# Shaping a nanobody against a bacterial SCP2 domain-containing protein

Target, a bacterial SCP2 domain-containing protein: MHEDQKVVEAITGEMGTLFCKGVFTDRTVFRFTLGEASITIAISADSYTLEGDAGKADCSCRTSAEMFSKIWHDGYRPGIMDFLGGAINSDAPLLLPQFLRAFGKL

Starting nanobody, numbered sequentially: EVQLVESGGGLVQPGGSLTLSCAASGFTISGFILAWYRQAPGKKRELVAGILTDGSASYMDSVKGRFTISRDNAKNSVYLQMNSLRAEDTAVYYCAAKVLNPNGTMYWGQGTLVTVSS

Computed backbone of the complex, before any changes:
Amino acid sequence: MHEDQKVVEAITGEMGTLFCKGVFTDRTVFRFTLGEASITIAISADSYTLEGDAGKADCSCRTSAEMFSKIWHDGYRPGIMDFLGGAINSDAPLLLPQFLRAFGKL
Amino acid sequence: EVQLVESGGGLVQPGGSLTLSCAASGFTISGFILAWYRQAPGKKRELVAGILTDGSASYMDSVKGRFTISRDNAKNSVYLQMNSLRAEDTAVYYCAAKVLNPNGTMYWGQGTLVTVSS
């Protein structure tokens, strides 16, 4: 619980300095479930907000906090075996690269 | 009714080849990640090969260079070409299709037995 939340807090603390305007044109909502922690991020052309779990997400992604930290901090990009093995799951995985681009990670 | 039906298993000599086929019905494979798994007696089911919607494939280390996964969206089928077979390849082989959702839902076939023996 607390370890997963600490990872979420470290990553969300970086977002403001990394955010890139114009990657999305329409409001797009991402929900990440990272072990026992979760974050919901609504991204618009000029800004982003951290939201509660209310409402529908355009992309829901479930993975571990450790996997997300590898993606965010280490540049790891999940492959076929990660999705088939269940290390990461999503209903809209093709949106994940654009999410990363919005925060300068691509 | 969603179904995955494997065929092509059998008895083969070491060094031989087999082609496994998997026909899908009740859904269209074009939007799915497809895979072959295997399970030897007394062992856990293990991922052998997977193939994305764009045809890119990945393999477990022990089968790289010997096995080839392919998909044919027009025939709604996925294949596993197995060459240079070894005794340790003996297993029940399962076709699988992964639904794109955050829960990781898998559709599974019933399996086809491959026995590699002299």
């Amino acid at each position: 619980m607390h370890e997963d939340q600490k990872v979420v807090e470290a990553i969300t603390g970086e977002m403001g300095t990394l955010f890139c305007k114009g990657v999305f044109t329409d409001r797009t909502v991402f929900r990440f479930t990272l072990g026992e922690a979760s974050i919901t991020i609504a991204i618009s052309a000029d800004s982003y907000t951290l939201e509660g779990d209310a409402g529908k997400a355009d992309c829901s992604c479930r993975t571990s906090a450790e996997m997300f930290s590898k993606i965010w901090h280490d540049g790891y990009r999940p492959g076929i075996m990660d999705f088939l093995g269940g290390a990461i799951n999503s209903d809209a995985p093709l949106l994940l690269p654009q999410f990363l681009r919005a925060f300068g990670k691509l | 009714e969603v179904q995955l039906v494997e065929s092509g298993g059998g008895l083969v000599q070491p060094g031989g080849s087999l082609t496994l086929s998997c026909a899908a019905s009740g859904f269209t494979i074009s939007g799915f990640i497809l895979a072959w798994y295997r399970q030897a007696p007394g062992k856990k089911r293990e991922l052998v090969a997977g193939i994305l919607t764009d045809g890119s494939a990945s393999y477990m280390d022990s089968v790289k260079g010997r096995f080839t996964i392919s998909r044919d969206n027009a025939k709604n089928s996925v294949y596993l070409q197995m060459n240079s077979l070894r005794a340790e390849d003996t297993a029940v082989y399962y076709c699988a299709a992964k639904v794109l959702n955050p829960n990781g839902t898998m559709y599974w076939g019933q399996g086809t037995l491959v026995t590699v023996s002299s």

All structures and binding outcomes here are computed, not measured.

## CDR3 and the target's strand

Binder N103 grazes target R62. Could N103E give the binder a tighter hold?

Prediction: Yes, a tighter hold, making this mutant the incumbent, or best design so far. E103 only brushes target N89, and binder S58 and L100 lose their packing, so the contacts do not explain the gain.

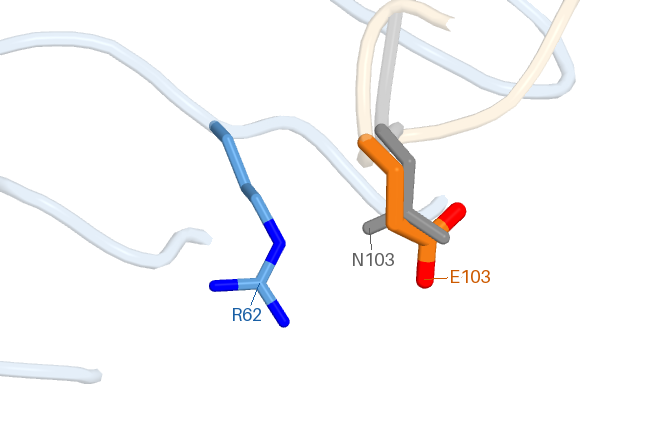
N103E near target R62, with the old side chain gray, the new one orange and target residues blue. Each close-up shows one of several predicted models, with close polar atoms joined by dashes; only those that persist from model to model count as bonds in the text.

Binder I33 rests against target I80 and L84, N101 shares a backbone hydrogen bond with target S90, and P102 meets target S60 and D91. With I33W + N101T + P102D, is binding predicted to drop?

Prediction: No, it stays about level, and the incumbent remains. W33 touches target F83, L84 and P93, and D102 forms a salt bridge with target R62, but T101 loses the backbone bond. Gains and losses may cancel.

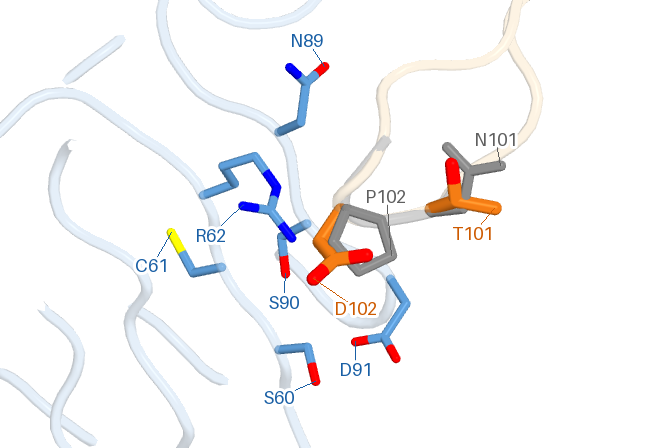
P102D + N101T with target S60, R62, S90 and D91.

Binder Y59 skims target M81, while P102 lies against target S60 and D91. Does Y59T + P102L gain or lose affinity?

Prediction: It gains affinity, and both replacements carry forward. L102 lies along target S60, C61 and R62, its backbone hydrogen-bonding to R62. T59 has no lasting contact, but binder M60 and L100 now meet target M81 and P93, respectively. Either replacement could be responsible.

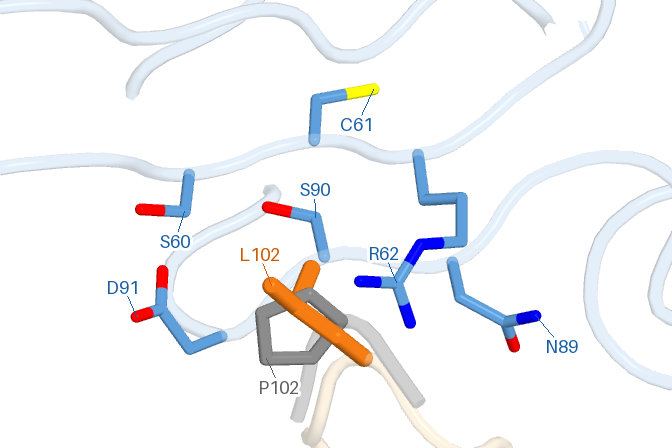
P102L with target S60, C61 and R62.

Binder S58 grazes target I80, and L102 lines the target strand from S60 to R62. Could S58D + L102P tighten the hold?

Prediction: No, the hold loosens, and the incumbent stays. D58 meets target I80 and M81, while P102 keeps only target S60. Reduced strand contact, or a charge beside hydrophobic side chains, may be the cost.

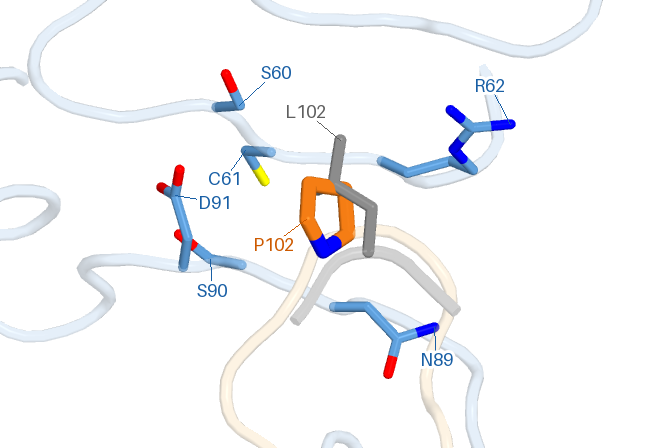
L102P with target S60, C61 and R62.

## CDR2, CDR3 and the target's helices and loop

Binder L52 rests on target I80, A57 has no stable contact, and L102 lines the target strand. Assume L52N + A57T + L102P is introduced. Is binding predicted to drop?

Prediction: No, it rises, and this mutant becomes the incumbent. N52 still meets target I80, which T57 brushes. P102 fits against target S60, R62 and D91, and binder N101 regains its backbone bond with target S90. Proline also returns in the previous mutant, so its value may depend on the accompanying CDR2 residues.

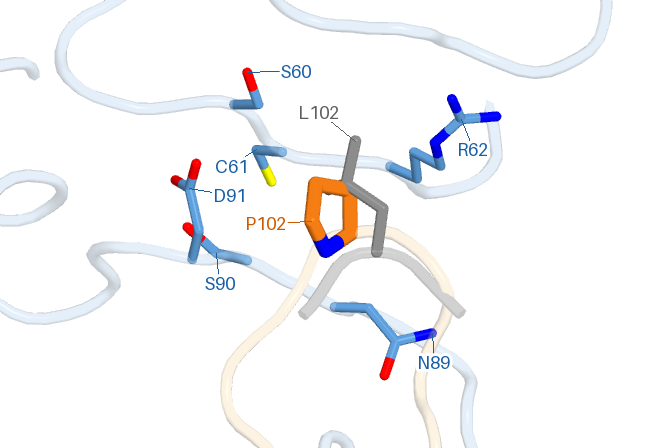
L102P with target S60, R62, S90 and D91.

Binder L100 sits on target P93, P102 meets target S60, R62 and D91, and E103 skims target R62 and N89. Does L100K + P102S + E103G gain or lose affinity?

Prediction: It loses a great deal and is set aside. No reliable bound arrangement emerges. Losing hydrophobic contact while making CDR3 more flexible is a plausible cause.

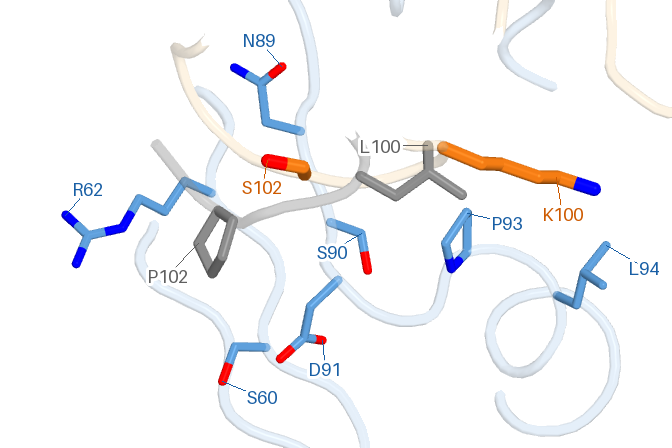
P102S + L100K overlaid on the incumbent's pose, near target S60, R62, D91 and P93.

Binder S58 now leans on target M81. Could S58D alone tighten the hold?

Prediction: No, the hold stays similar, and serine remains. D58 keeps the same contact, suggesting that this incumbent accepts either small polar side chain here.

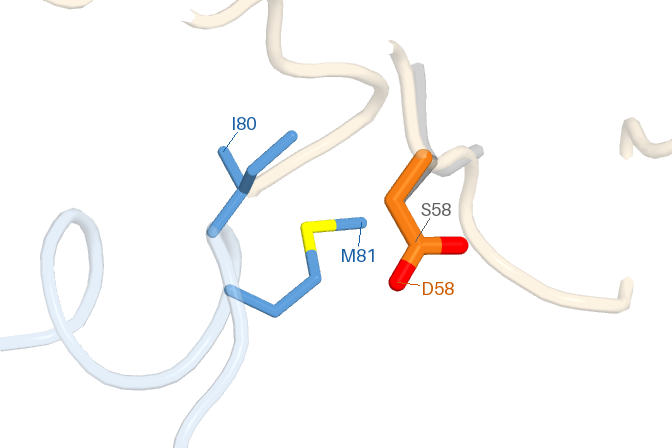
S58D with target I80 and M81.

Binder G50 lightly touches target I80 and L84, and P102 meets target S60, R62 and D91. With G50K + P102A, is binding predicted to drop?

Prediction: Yes, steeply, so the incumbent stands. The mutant cannot be placed with confidence. Lysine may crowd the hydrophobic target helix, and alanine may relax CDR3, but the effects cannot be separated here.

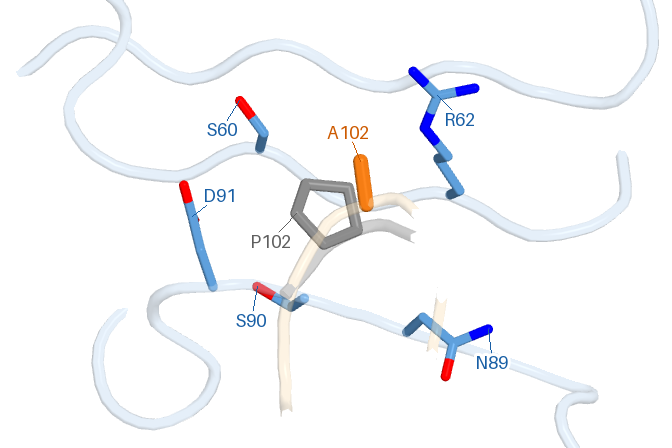
P102A overlaid on the incumbent's pose, near target S60, R62 and D91.

Binder L100 covers target P93, beside P102 on target S60, R62 and D91. Does L100S + P102E gain or lose affinity?

Prediction: It loses heavily, and neither replacement is kept. S100 makes no lasting contact, and E102 shifts to target D91 and P93. Binder E103 gains a salt bridge with target R62, but binder K98 loses its hydrogen bonds to target F83 and N89. The new charge pair apparently cannot offset the lost contacts.

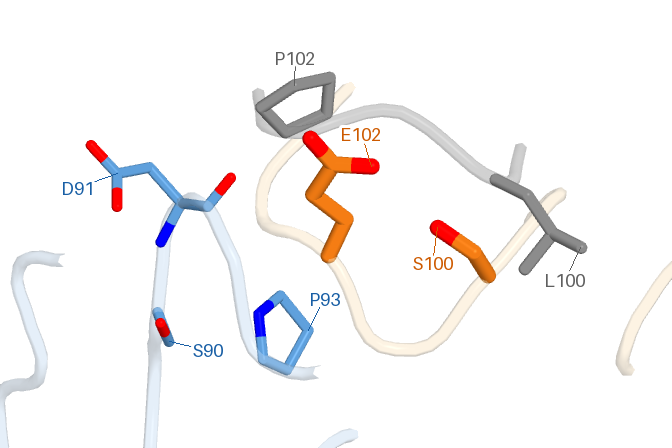
P102E + L100S near target S90, D91 and P93, with the incumbent overlaid on the mutant's pose.

## Around target F83 and L84

Binder I33 nestles against target F83 and L84, L34 has no stable contact, and E103 skims target R62 and N89. Could I33V + L34T + E103L tighten the hold?

Prediction: No, the hold is far looser, and the incumbent stays. With no dependable complex, the reasons are tentative: valine shortens a hydrophobic contact, threonine may disturb the nanobody's core, and leucine removes a charge near target R62.

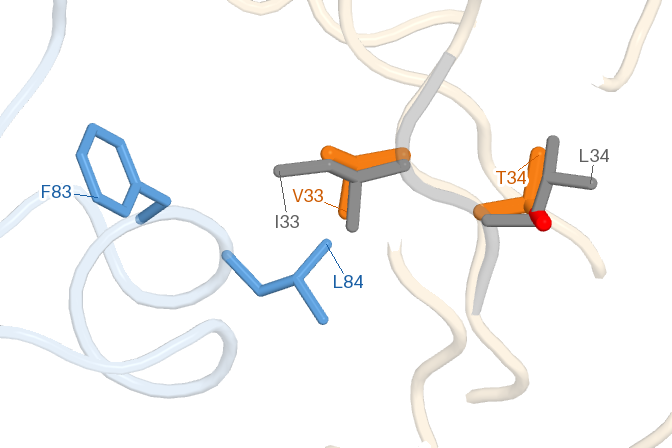
I33V + L34T overlaid on the incumbent's pose, near target F83 and L84.

Binder K98 hydrogen-bonds to target N89 and the backbone of F83, L100 covers target P93, and P102 meets target S60, R62 and D91. Given K98Y + L100K + P102N, is binding predicted to drop?

Prediction: Yes, sharply, and nothing carries forward. Y98 touches target F83 and bonds to N89, but the backbone bond is gone. K100 still reaches target P93, N102 keeps only target S60, and binder I33 leaves target F83. These losses probably add up.

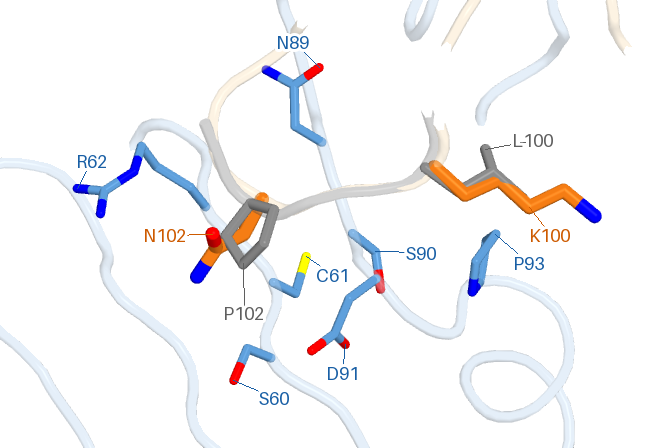
P102N + L100K with target S60, R62, D91 and P93.

## Target I80 and the CDR3 contacts

Binder I51 just grazes target I80. Does I51V gain or lose affinity?

Prediction: Neither; affinity is about unchanged, and isoleucine stays. V51 makes the same glancing contact, so the missing methyl group probably contributes little.

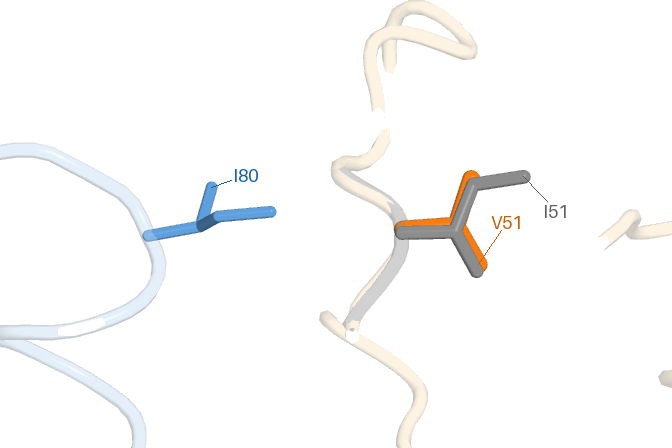
I51V with target I80.

Binder N52 meets target I80, L100 covers target P93, and N101 pairs backbones with target S90. Could N52I + L100S + N101Q tighten the hold?

Prediction: No, it loosens greatly, leaving the incumbent in place. The new contacts cannot be reliably modelled. Every mutant replacing L100 so far fares badly, suggesting that leucine matters, though none changes it alone.

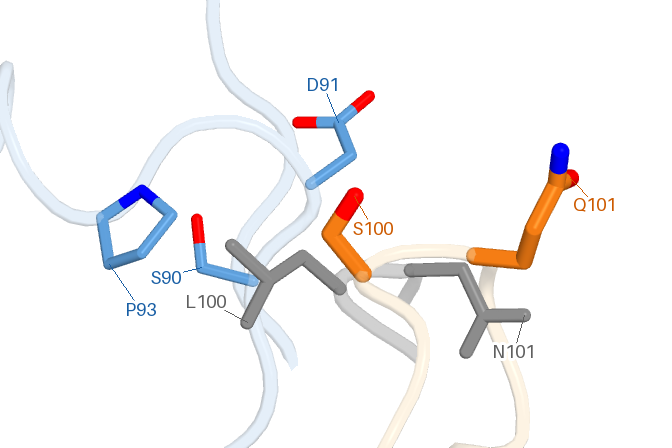
L100S + N101Q with target S90, D91 and P93.

Binder P102 fits against target S60, R62 and D91. Assume P102G is the only replacement. Is binding predicted to drop?

Prediction: Yes, by a wide margin, so proline stays. No convincing complex emerges. Glycine removes both the ring's contact surface and its backbone restraint. Because aspartate and leucine are tolerated in earlier combinations, the trouble may be a missing side chain or excess flexibility rather than a strict need for proline.

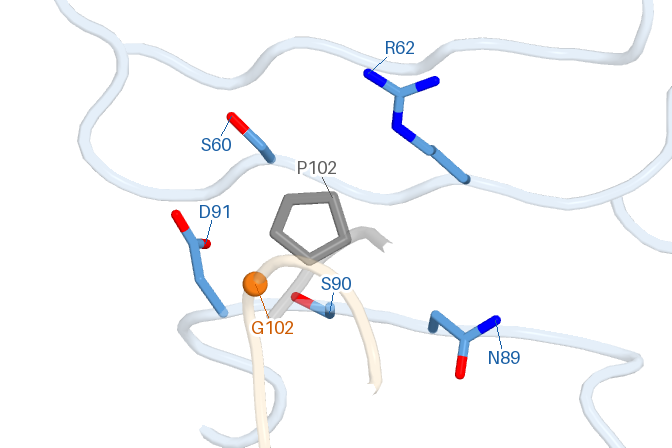
P102G overlaid on the incumbent's pose, near target S60, R62 and D91.

Binder L34 has no lasting target contact, while N52 rests on target I80. Does L34I + N52S gain or lose affinity?

Prediction: It loses affinity and is not kept. S52 still meets target I80 and I34 still lacks a stable contact, so the contacts leave the loss unexplained.

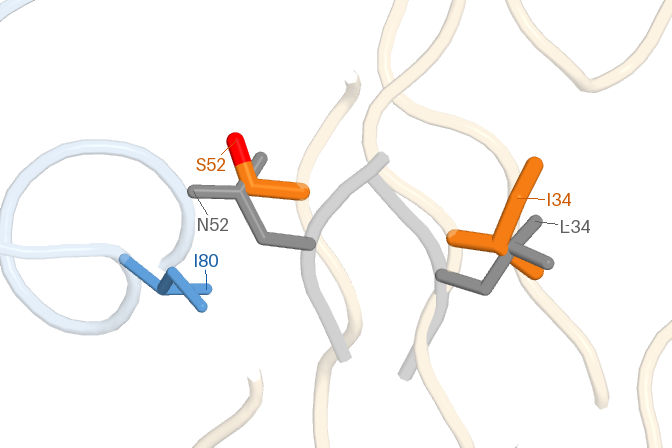
N52S + L34I with target I80.

Binder G50 brushes target I80 and L84. Could G50M tighten the hold?

Prediction: No, the hold is much looser, and glycine remains. The mutant has no trustworthy placement. Methionine is hydrophobic yet fares badly, as does the lysine-bearing mutant, which suggests too little room for a long side chain.

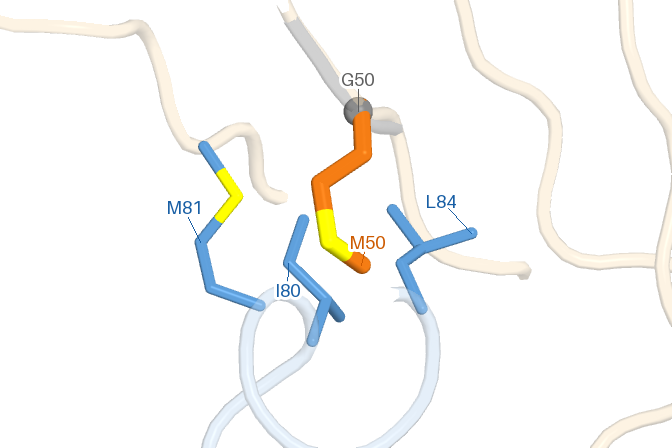
G50M overlaid on the incumbent's pose, near target I80, M81 and L84.

## The whole interface

The best design carries L52N + A57T + Y59T + N103E, with proline restored at 102. It is predicted to bind far better than the start, with moderate confidence in the modelled interface.

Its sequence: EVQLVESGGGLVQPGGSLTLSCAASGFTISGFILAWYRQAPGKKRELVAGINTDGSTSTMDSVKGRFTISRDNAKNSVYLQMNSLRAEDTAVYYCAAKVLNPEGTMYWGQGTLVTVSS

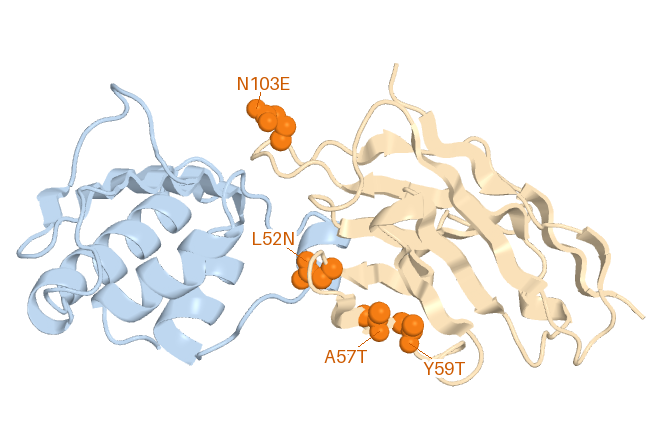
The final complex, with the target pale blue, the binder pale orange and side chains that differ from the start as orange spheres.

The predictions favor hydrophobic cover for target M81, F83 and L84, supplied by binder I33, A35 and L47. Hydrogen-bond donors complete this patch: binder Y37 reaches the backbone of target L84, and binder K98 reaches target N89 and the backbone of F83. This rests mainly on modelled contacts, since none of these binder residues is varied alone.

In CDR2, they favor glycine at 50 and asparagine at 52 against target I80, alongside threonines at 57 and 59 whose individual contributions are unknown. Valine at 51 and aspartate at 58 are tolerated.

In CDR3, they favor leucine at 100 on target P93, a backbone bond from 101 to target S90, proline at 102 against target S60, R62 and D91, and glutamate at 103. They argue against long side chains at 50, glycine at 102, and combinations that make 100 polar or sacrifice the hydrogen bonds of binder K98.